Refining a minibinder against an archaeal response regulator

A proline sits in a surface loop of the target, with leucine and methionine just before it and a glutamate just after, so greasy and acidic side chains lie close together. The target is a two-component system response regulator from the DPANN group, and the binder is a helical minibinder of 87 residues.

Target sequence: MHSKIMIVDDEEDTVGLIKTLLKKEGYDVVTASSASECLKRLKEDGIDLILLDILMPEMSGRDLCIKLRKSREPYRGKIIYLSVIELLEYRKKYGKEELQKLNISDYITKPFDNRDLIRRVNAILA

Starting binder: SDGRRVLDDAEALEFLRAVRARHEGYKARGGSTPEEAQEIVDLIRSVRFESRALRRVAEYFLAKVEKKGATDRLIEFGLDRLIELAQ

Structure prediction before any mutation:
């Protein structure tokens, strides 16, 4: 009965911190350290929210998001971007409307405030 | 005031492309030696980018190198992301 969140990030310390925070809030949490692992886990579980790191080796989180939204069976749940790239710089590079076109629910800049992360996740899944 | 050469966006792009070309040369010989990989990392550390966005991504890349080691895969990732952002 708990919302299920997937954390997609190759940084173990970040994943561990976010997992701990979200479990304390009562969420079910799964993790993926790569785009490939994310795609495999999506076949197994209904995922309500993906927290997605943009700067990952191999396949960027942005490319993964495009694949998730445009696949034959698209992921229809929520996505929050998590990135060291500030929102303003992202918009300069990719345009103001890209986040809306990809249906990104929020953009959290690293490093983040723990309470702010929780507040934003709660707001999306409430 | 840290004493490093400060690069504007155009200088950063030119510099990063030169560093990537050097790294590609090492890879073409079957992969970087530990000394060659460290040289690439040291080149990136040796300058300061005027762009705040480039500085943040460079810091993120260098932190990954400290944790995971200076591998060809991680270096390629870091250089590709920095060049993409500098364009």
């Amino acid at each position: 009965m708990h919302s299920k969140i997937m954390i997609v990030d190759d940084e173990e310390d970040t994943v561990g911190l976010i997992k701990t925070l979200l479990k304390k809030e009562g969420y079910d949490v799964v993790t993926a350290s790569s785009a490939s692992e994310c795609l495999k886990r999506l076949k197994e579980d209904g995922i309500d929210l993906i927290l997605l790191d943009i700067l990952m080796p191999e396949m960027s989180g942005r490319d993964l998001c495009i694949k998730l939204r445009k696949s034959r069976e698209p992921y229809r749940g929520k996505i929050i971007y998590l990135s060291v790239i500030e929102l303003l710089e992202y918009r300069k590079k990719y345009g103001k409307e890209e986040l809306q076109k990809l249906n990104i629910s929020d953009y959290i800049t690293k490093p983040f405030d723990n309470r702010d992360l929780i507040r934003r996740v709660n707001a999306i899944l409430a | 005031s840290d004493g490093r050469r400060v690069l504007d966006d155009a200088e950063a792009l030119e510099f990063l492309r030169a560093v990537r070309a050097r790294h590609e040369g090492y890879k073409a010989r079957g992969g970087s030696t530990p000394e060659e990989a460290q040289e690439i990392v040291d080149l990136i550390r040796s300058v300061r980018f005027e762009s705040r966005a480039l500085r943040r991504v460079a810091e993120y890349f260098l932190a990954k190198v400290e944790k995971k080691g200076a591998t060809d895969r991680l270096i390629e990732f870091g250089l590709d992301r920095l060049i993409e952002l500098a364009q």

All structures and outcomes here are computed, not measured, with each effect drawn from a comparison of predicted interfaces. Every change is made in the binder, and each mutant is built on and judged against the best version so far, the working design.

The first mutant is Asp42Glu + Phe77Met. Versus the working design, it is probably about as good a binder. It lengthens an acid in helix 2 and trades a ring for a flexible hydrophobic chain in helix 4. Neither version can be placed reliably on the target, so contacts offer no explanation, and the starting sequence stays.

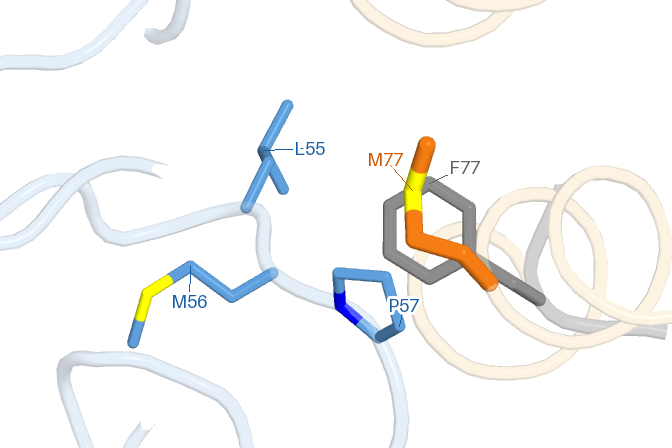
Phe77Met, with the old side chain in gray, the new one in orange, and target Leu55, Met56 and Pro57 in blue. Throughout, dashed lines are the polar contacts of just the one model drawn; the discussion ignores those that don't recur across predictions.

The Lys64Asn + Phe77Thr mutant should bind less avidly than the working design. Helix 3 loses a positive charge and helix 4 a large hydrophobic group, but the binding geometry remains uncertain and no contact can be blamed.

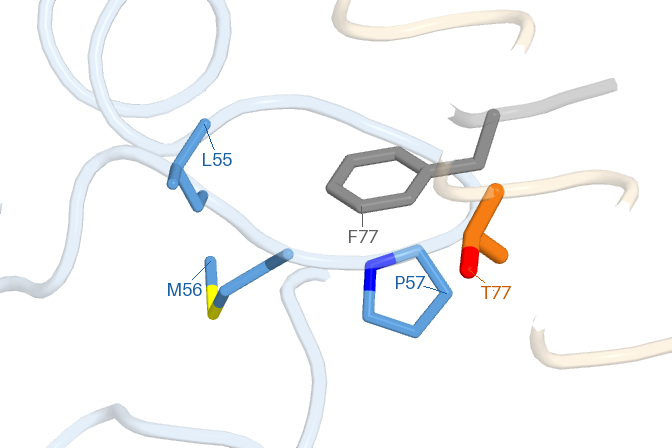
Phe77Thr, with target Leu55, Met56 and Pro57.

With Lys68Met + Phe77Asn, predicted binding goes down. Again a helix 3 lysine is neutralized and the helix 4 ring gives way to a polar group, with no dependable placement to show which matters.

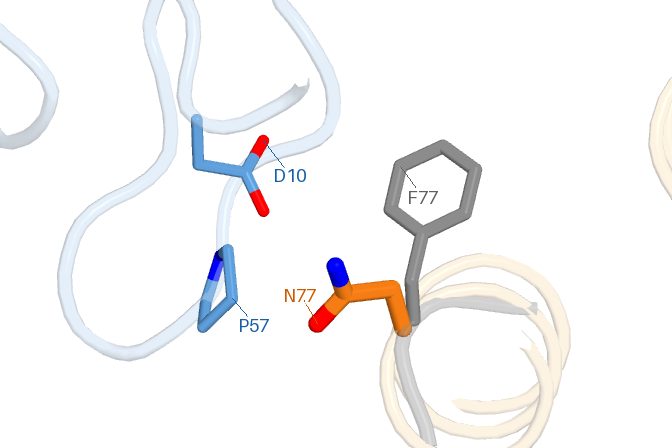
Phe77Asn, with the old binder laid onto the new pose and target Asp10 and Pro57 drawn.

Versus the working design, Lys67Arg + Lys68Arg is probably the stronger binder. The complex now takes a well-defined shape. On helix 3, Arg67 forms a salt bridge with target Glu11, while Arg68 bridges to target Asp10 and Glu11 and hydrogen bonds to the Asp10 backbone. Charge is unchanged, so the gain may reflect arginine's broad guanidinium group, which can engage several oxygens at once. Both changes are carried forward.

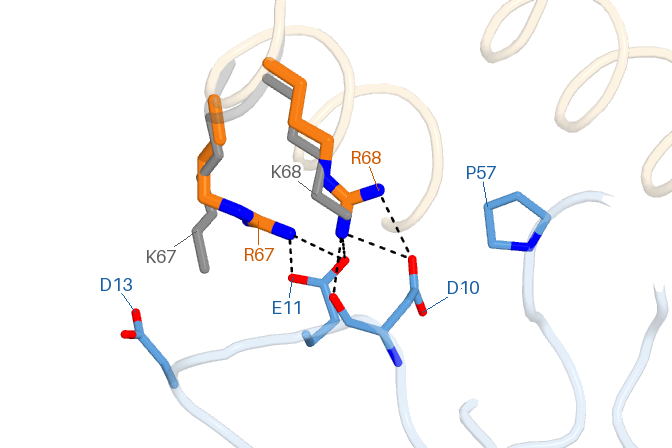
Lys67Arg and Lys68Arg, with target Asp10, Glu11, Asp13 and Pro57.

The Leu85Trp + Gln87Glu mutant should bind far more avidly than the working design. Leu85, in helix 4, only grazes target Lys93, whereas tryptophan lies against target Ile85, Tyr90, Lys93 and Tyr94. The binder's last residue, 87, merely brushes target Lys93 before and after. The large indole covering a mostly hydrophobic patch is thus the likelier cause, though it is not tested alone. Both changes join the working design.

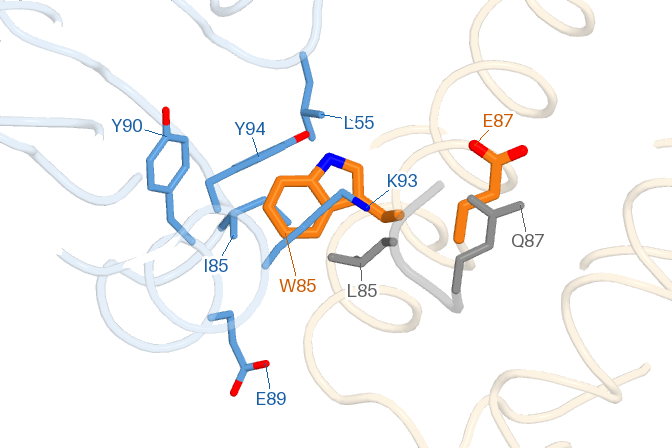
Leu85Trp and Gln87Glu, with target Ile85, Tyr90, Lys93 and Tyr94.

With Arg67Glu + Glu84Arg, predicted binding drops sharply. In the working design, Arg67 pairs with target Glu11, and Glu84 on helix 4 hydrogen bonds to target Tyr94 and, through backbone, to Lys93. The mutant has no reliable placement. An acid facing target Glu11 would plausibly be repelled, but either charge reversal could be responsible.

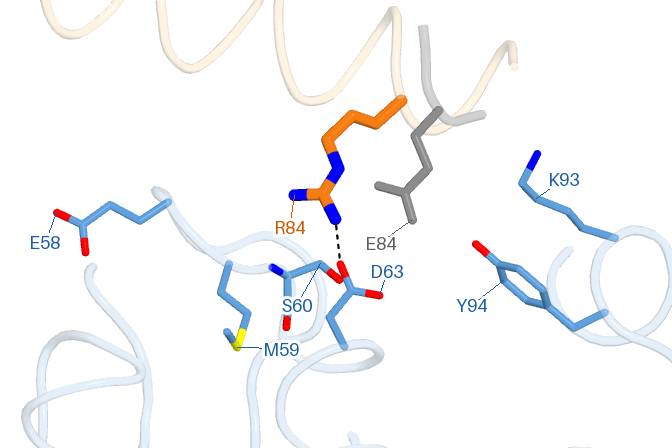
Glu84Arg, with target Glu58, Asp63, Lys93 and Tyr94.

Versus the working design, Lys64Arg + Trp85Arg is probably a much weaker binder. Lys64 had formed salt bridges with target Asp10 and Glu11, and Trp85 had covered the target's tyrosine patch. Now the fit is uncertain. Since position 64 keeps its charge, replacing the indole with a charged group seems the more damaging change.

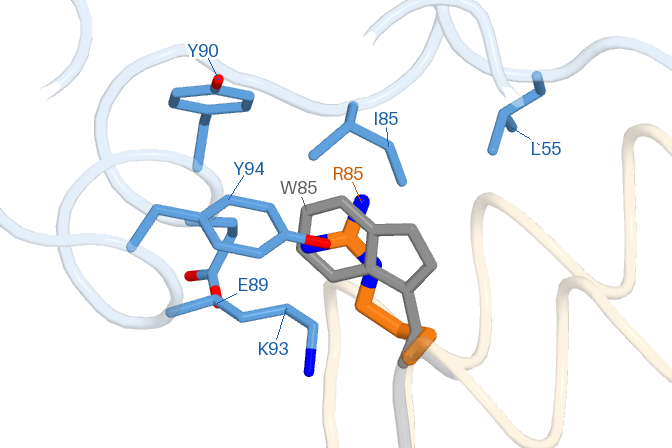
Trp85Arg laid onto the earlier design's pose, with target Ile85, Tyr90, Lys93 and Tyr94.

The Arg56Phe + Lys64His mutant should bind far less avidly than the working design. No clear binding mode survives these helix 3 changes. Arg56 had only skimmed target Val84 and Ile85, while Lys64 had paired with target Asp10 and Glu11. Histidine, shorter and mostly neutral, probably cannot do the same, although the new phenylalanine may also interfere.

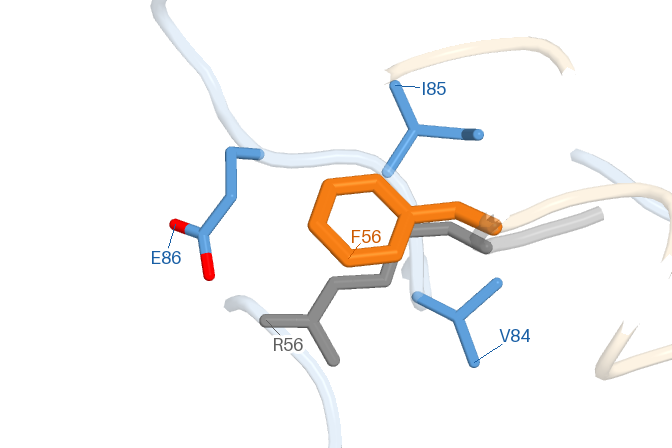
Arg56Phe, with target Val84, Ile85 and Glu86.

With Phe15Leu + Arg68Tyr, binding is expected to go down. Position 15, in helix 1, has no lasting contact with the target in either form. Tyr68 hydrogen bonds to target Glu11 but gives up arginine's salt bridges and backbone bond, and binder Tyr60 loses its hydrogen bond to target Lys110. The missing charge beside an acidic loop is a likely reason.

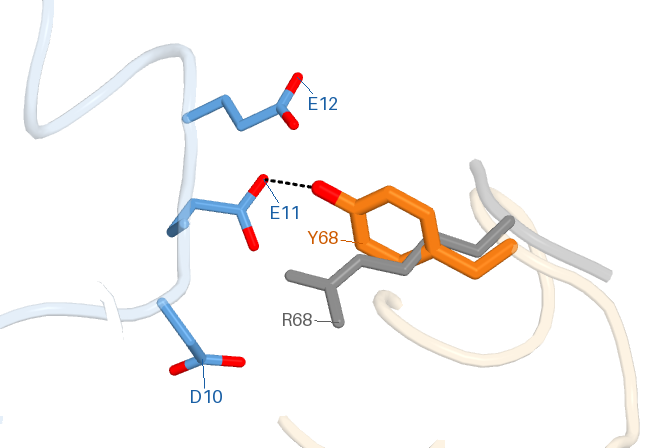
Arg68Tyr, with target Asp10, Glu11 and Glu12.

Versus the working design, Tyr60Ser + Phe77Tyr is probably the weaker binder. Tyr60, on helix 3, hydrogen bonds to target Asp53 and Lys110 and rests on Leu55 and Val84, whereas serine scarcely reaches Val84. The ring at binder position 77 shifts from target Leu55, Met56 and Pro57 to Pro57 and Glu58. Together the changes appear to leave hydrophobic surface less well covered.

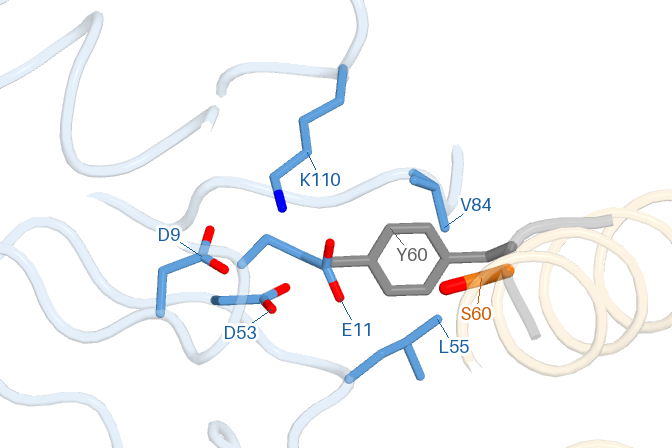
Tyr60Ser, with target Asp53, Leu55, Val84 and Lys110.

The Arg68Tyr + Phe77Glu mutant should bind much less avidly than the working design. Tyr68 leans on and hydrogen bonds to target Glu11, without arginine's salt bridges. Glu77 keeps target Pro57 but leaves Leu55 and Met56, and brings its negative charge near Asp10. Binder Arg67 gains a salt bridge to target Asp13, yet binder Tyr60 and Lys64 lose their bonds to target Lys110 and Glu11, respectively. Removing a cation while adding an anion probably suits this acidic surface poorly.

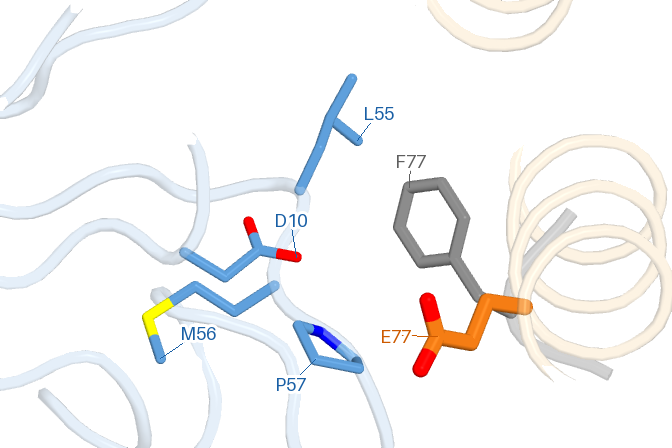
Phe77Glu, with target Asp10, Leu55, Met56 and Pro57.

With Val57Glu + Lys64Tyr, modelled binding falls steeply. Val57, on helix 3, had nestled against target Leu55 and Ile85, and Lys64 had paired with target Asp10 and Glu11. The mutant finds no convincing placement, perhaps because a charge lands on greasy surface, because tyrosine cannot form salt bridges, or both.

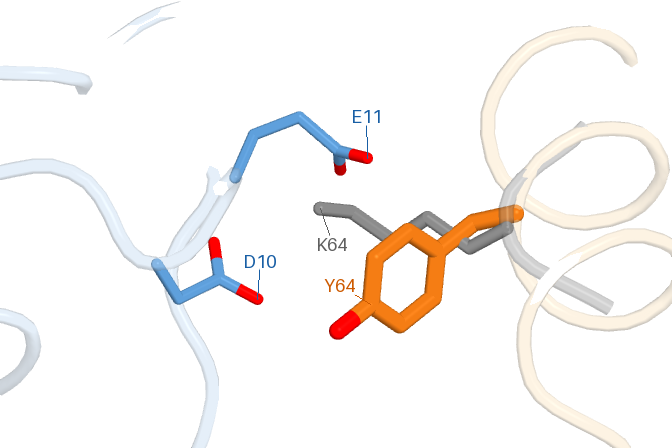
Lys64Tyr laid onto the earlier design's pose, with target Asp10 and Glu11.

Versus the working design, Arg73Asp + Phe77Glu is probably the weaker binder. On helix 4, Arg73 forms a salt bridge with target Glu58, whereas aspartate makes no persistent contact. Glu77 again sits near target Asp10 and retains only Pro57 of phenylalanine's partners. Lost attraction, lost packing and new repulsion may all contribute.

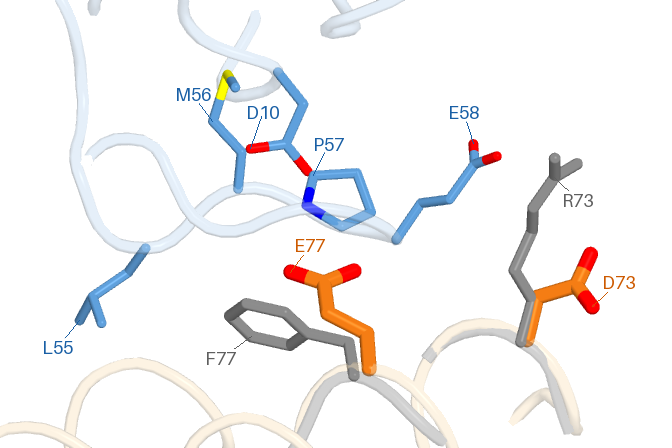
Arg73Asp and Phe77Glu, with target Asp10, Leu55, Met56, Pro57 and Glu58.

The Arg67Lys + Trp85His mutant should bind far less avidly than the working design. Its position on the target becomes uncertain, where previously Arg67 paired with target Glu11 and Trp85 spanned the tyrosine patch. Both swaps look mild, but histidine is smaller and more polar than tryptophan, and lysine lacks the guanidinium group. Keeping a ring and a charge is apparently not enough.

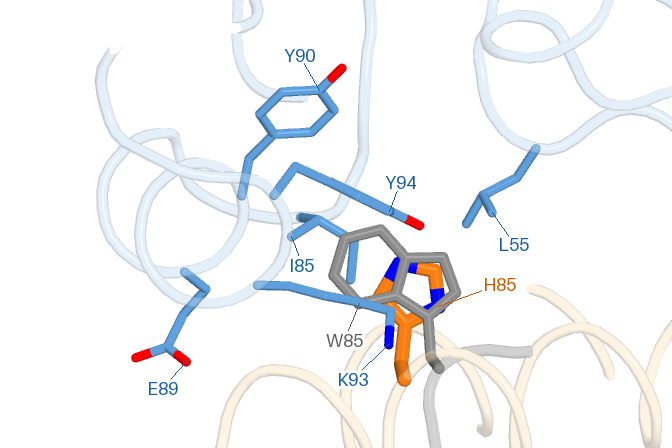
Trp85His, with target Ile85, Tyr90, Lys93 and Tyr94.

With Tyr60Trp + Leu79Phe, predicted binding goes up. Trp60 exchanges tyrosine's hydrogen bonds to target Asp53 and Lys110 for one to the Leu55 backbone, and lies across Leu55, Met56 and Pro57. Nearby, binder Lys64 now meets target Pro57, binder Arg67 bridges to target Asp13, and binder Phe77 leaves target Leu55 and Met56 for Glu58. Position 79, in helix 4, makes no sustained target contact either way, so the indole is the likelier contributor, though an indirect effect of Phe79 is possible. Both changes are kept.

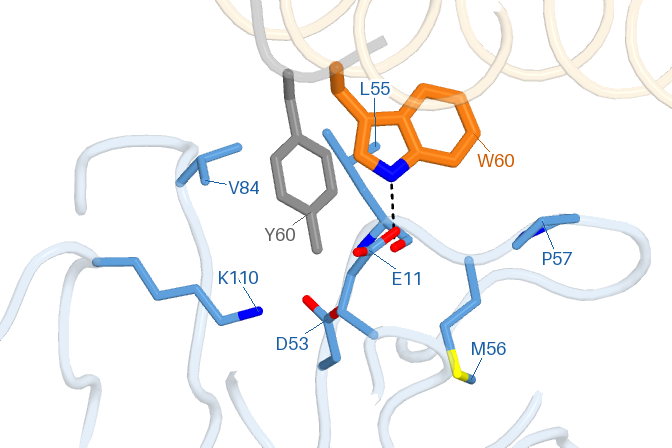
Tyr60Trp, with target Asp53, Leu55, Met56, Pro57 and Lys110.

Versus the working design, Arg68Tyr + Trp85Met is probably a much weaker binder. Tyr68 hardly reaches target Glu11, forfeiting arginine's hold on that residue and Asp10. Met85 keeps only target Lys93, through packing and a backbone hydrogen bond. Binder Trp60 and Lys64 also lift off target Pro57, and binder Glu84 approaches the like-charged target Asp63. Weakening both ends of the interface seems to loosen its middle too.

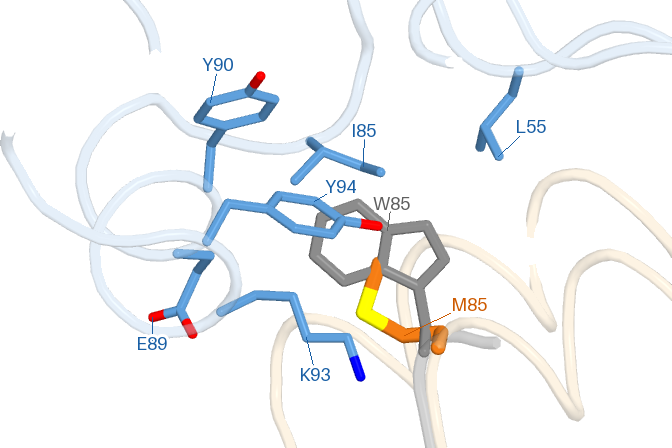
Trp85Met, with target Ile85, Tyr90, Lys93 and Tyr94.

The best design overall carries Tyr60Trp + Lys67Arg + Lys68Arg + Leu79Phe + Leu85Trp + Gln87Glu. It is predicted to bind far better than the starting binder, and its interface is modelled with confidence.

Final binder: SDGRRVLDDAEALEFLRAVRARHEGYKARGGSTPEEAQEIVDLIRSVRFESRALRRVAEWFLAKVERRGATDRLIEFGFDRLIEWAE

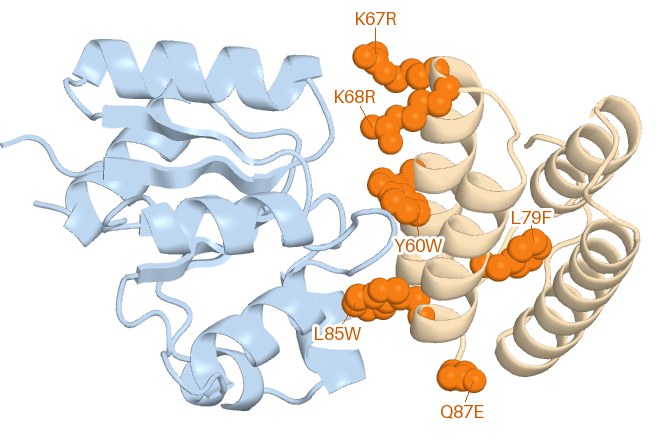
The whole final complex, with the target in pale blue, the binder in pale orange, and side chains that differ from the start as orange spheres.

The predictions favor a binder that matches three regions of this target from helices 3 and 4. The target's acidic Asp10, Glu11 and Asp13 call for long, positive side chains, here Lys64, Arg67 and Arg68. The target loop around Pro57 suits broad hydrophobic cover from binder Trp60, Val57 and Phe77, with Trp60 and Arg81 also hydrogen bonding to its backbone. The target patch of Ile85, Tyr90, Lys93 and Tyr94 favors tryptophan at binder position 85, flanked by hydrogen bonds from Glu84 and Glu87. Binder Arg52 and Arg56 add salt bridges to target Glu86.

Because the changes come in pairs, advice on any single position is an inference. With that caution, the predictions favor keeping acids away from binder positions 57, 67, 73 and 77, avoiding neutral residues at 64 and 68, and not replacing the large rings at 60 and 85 with smaller or charged side chains.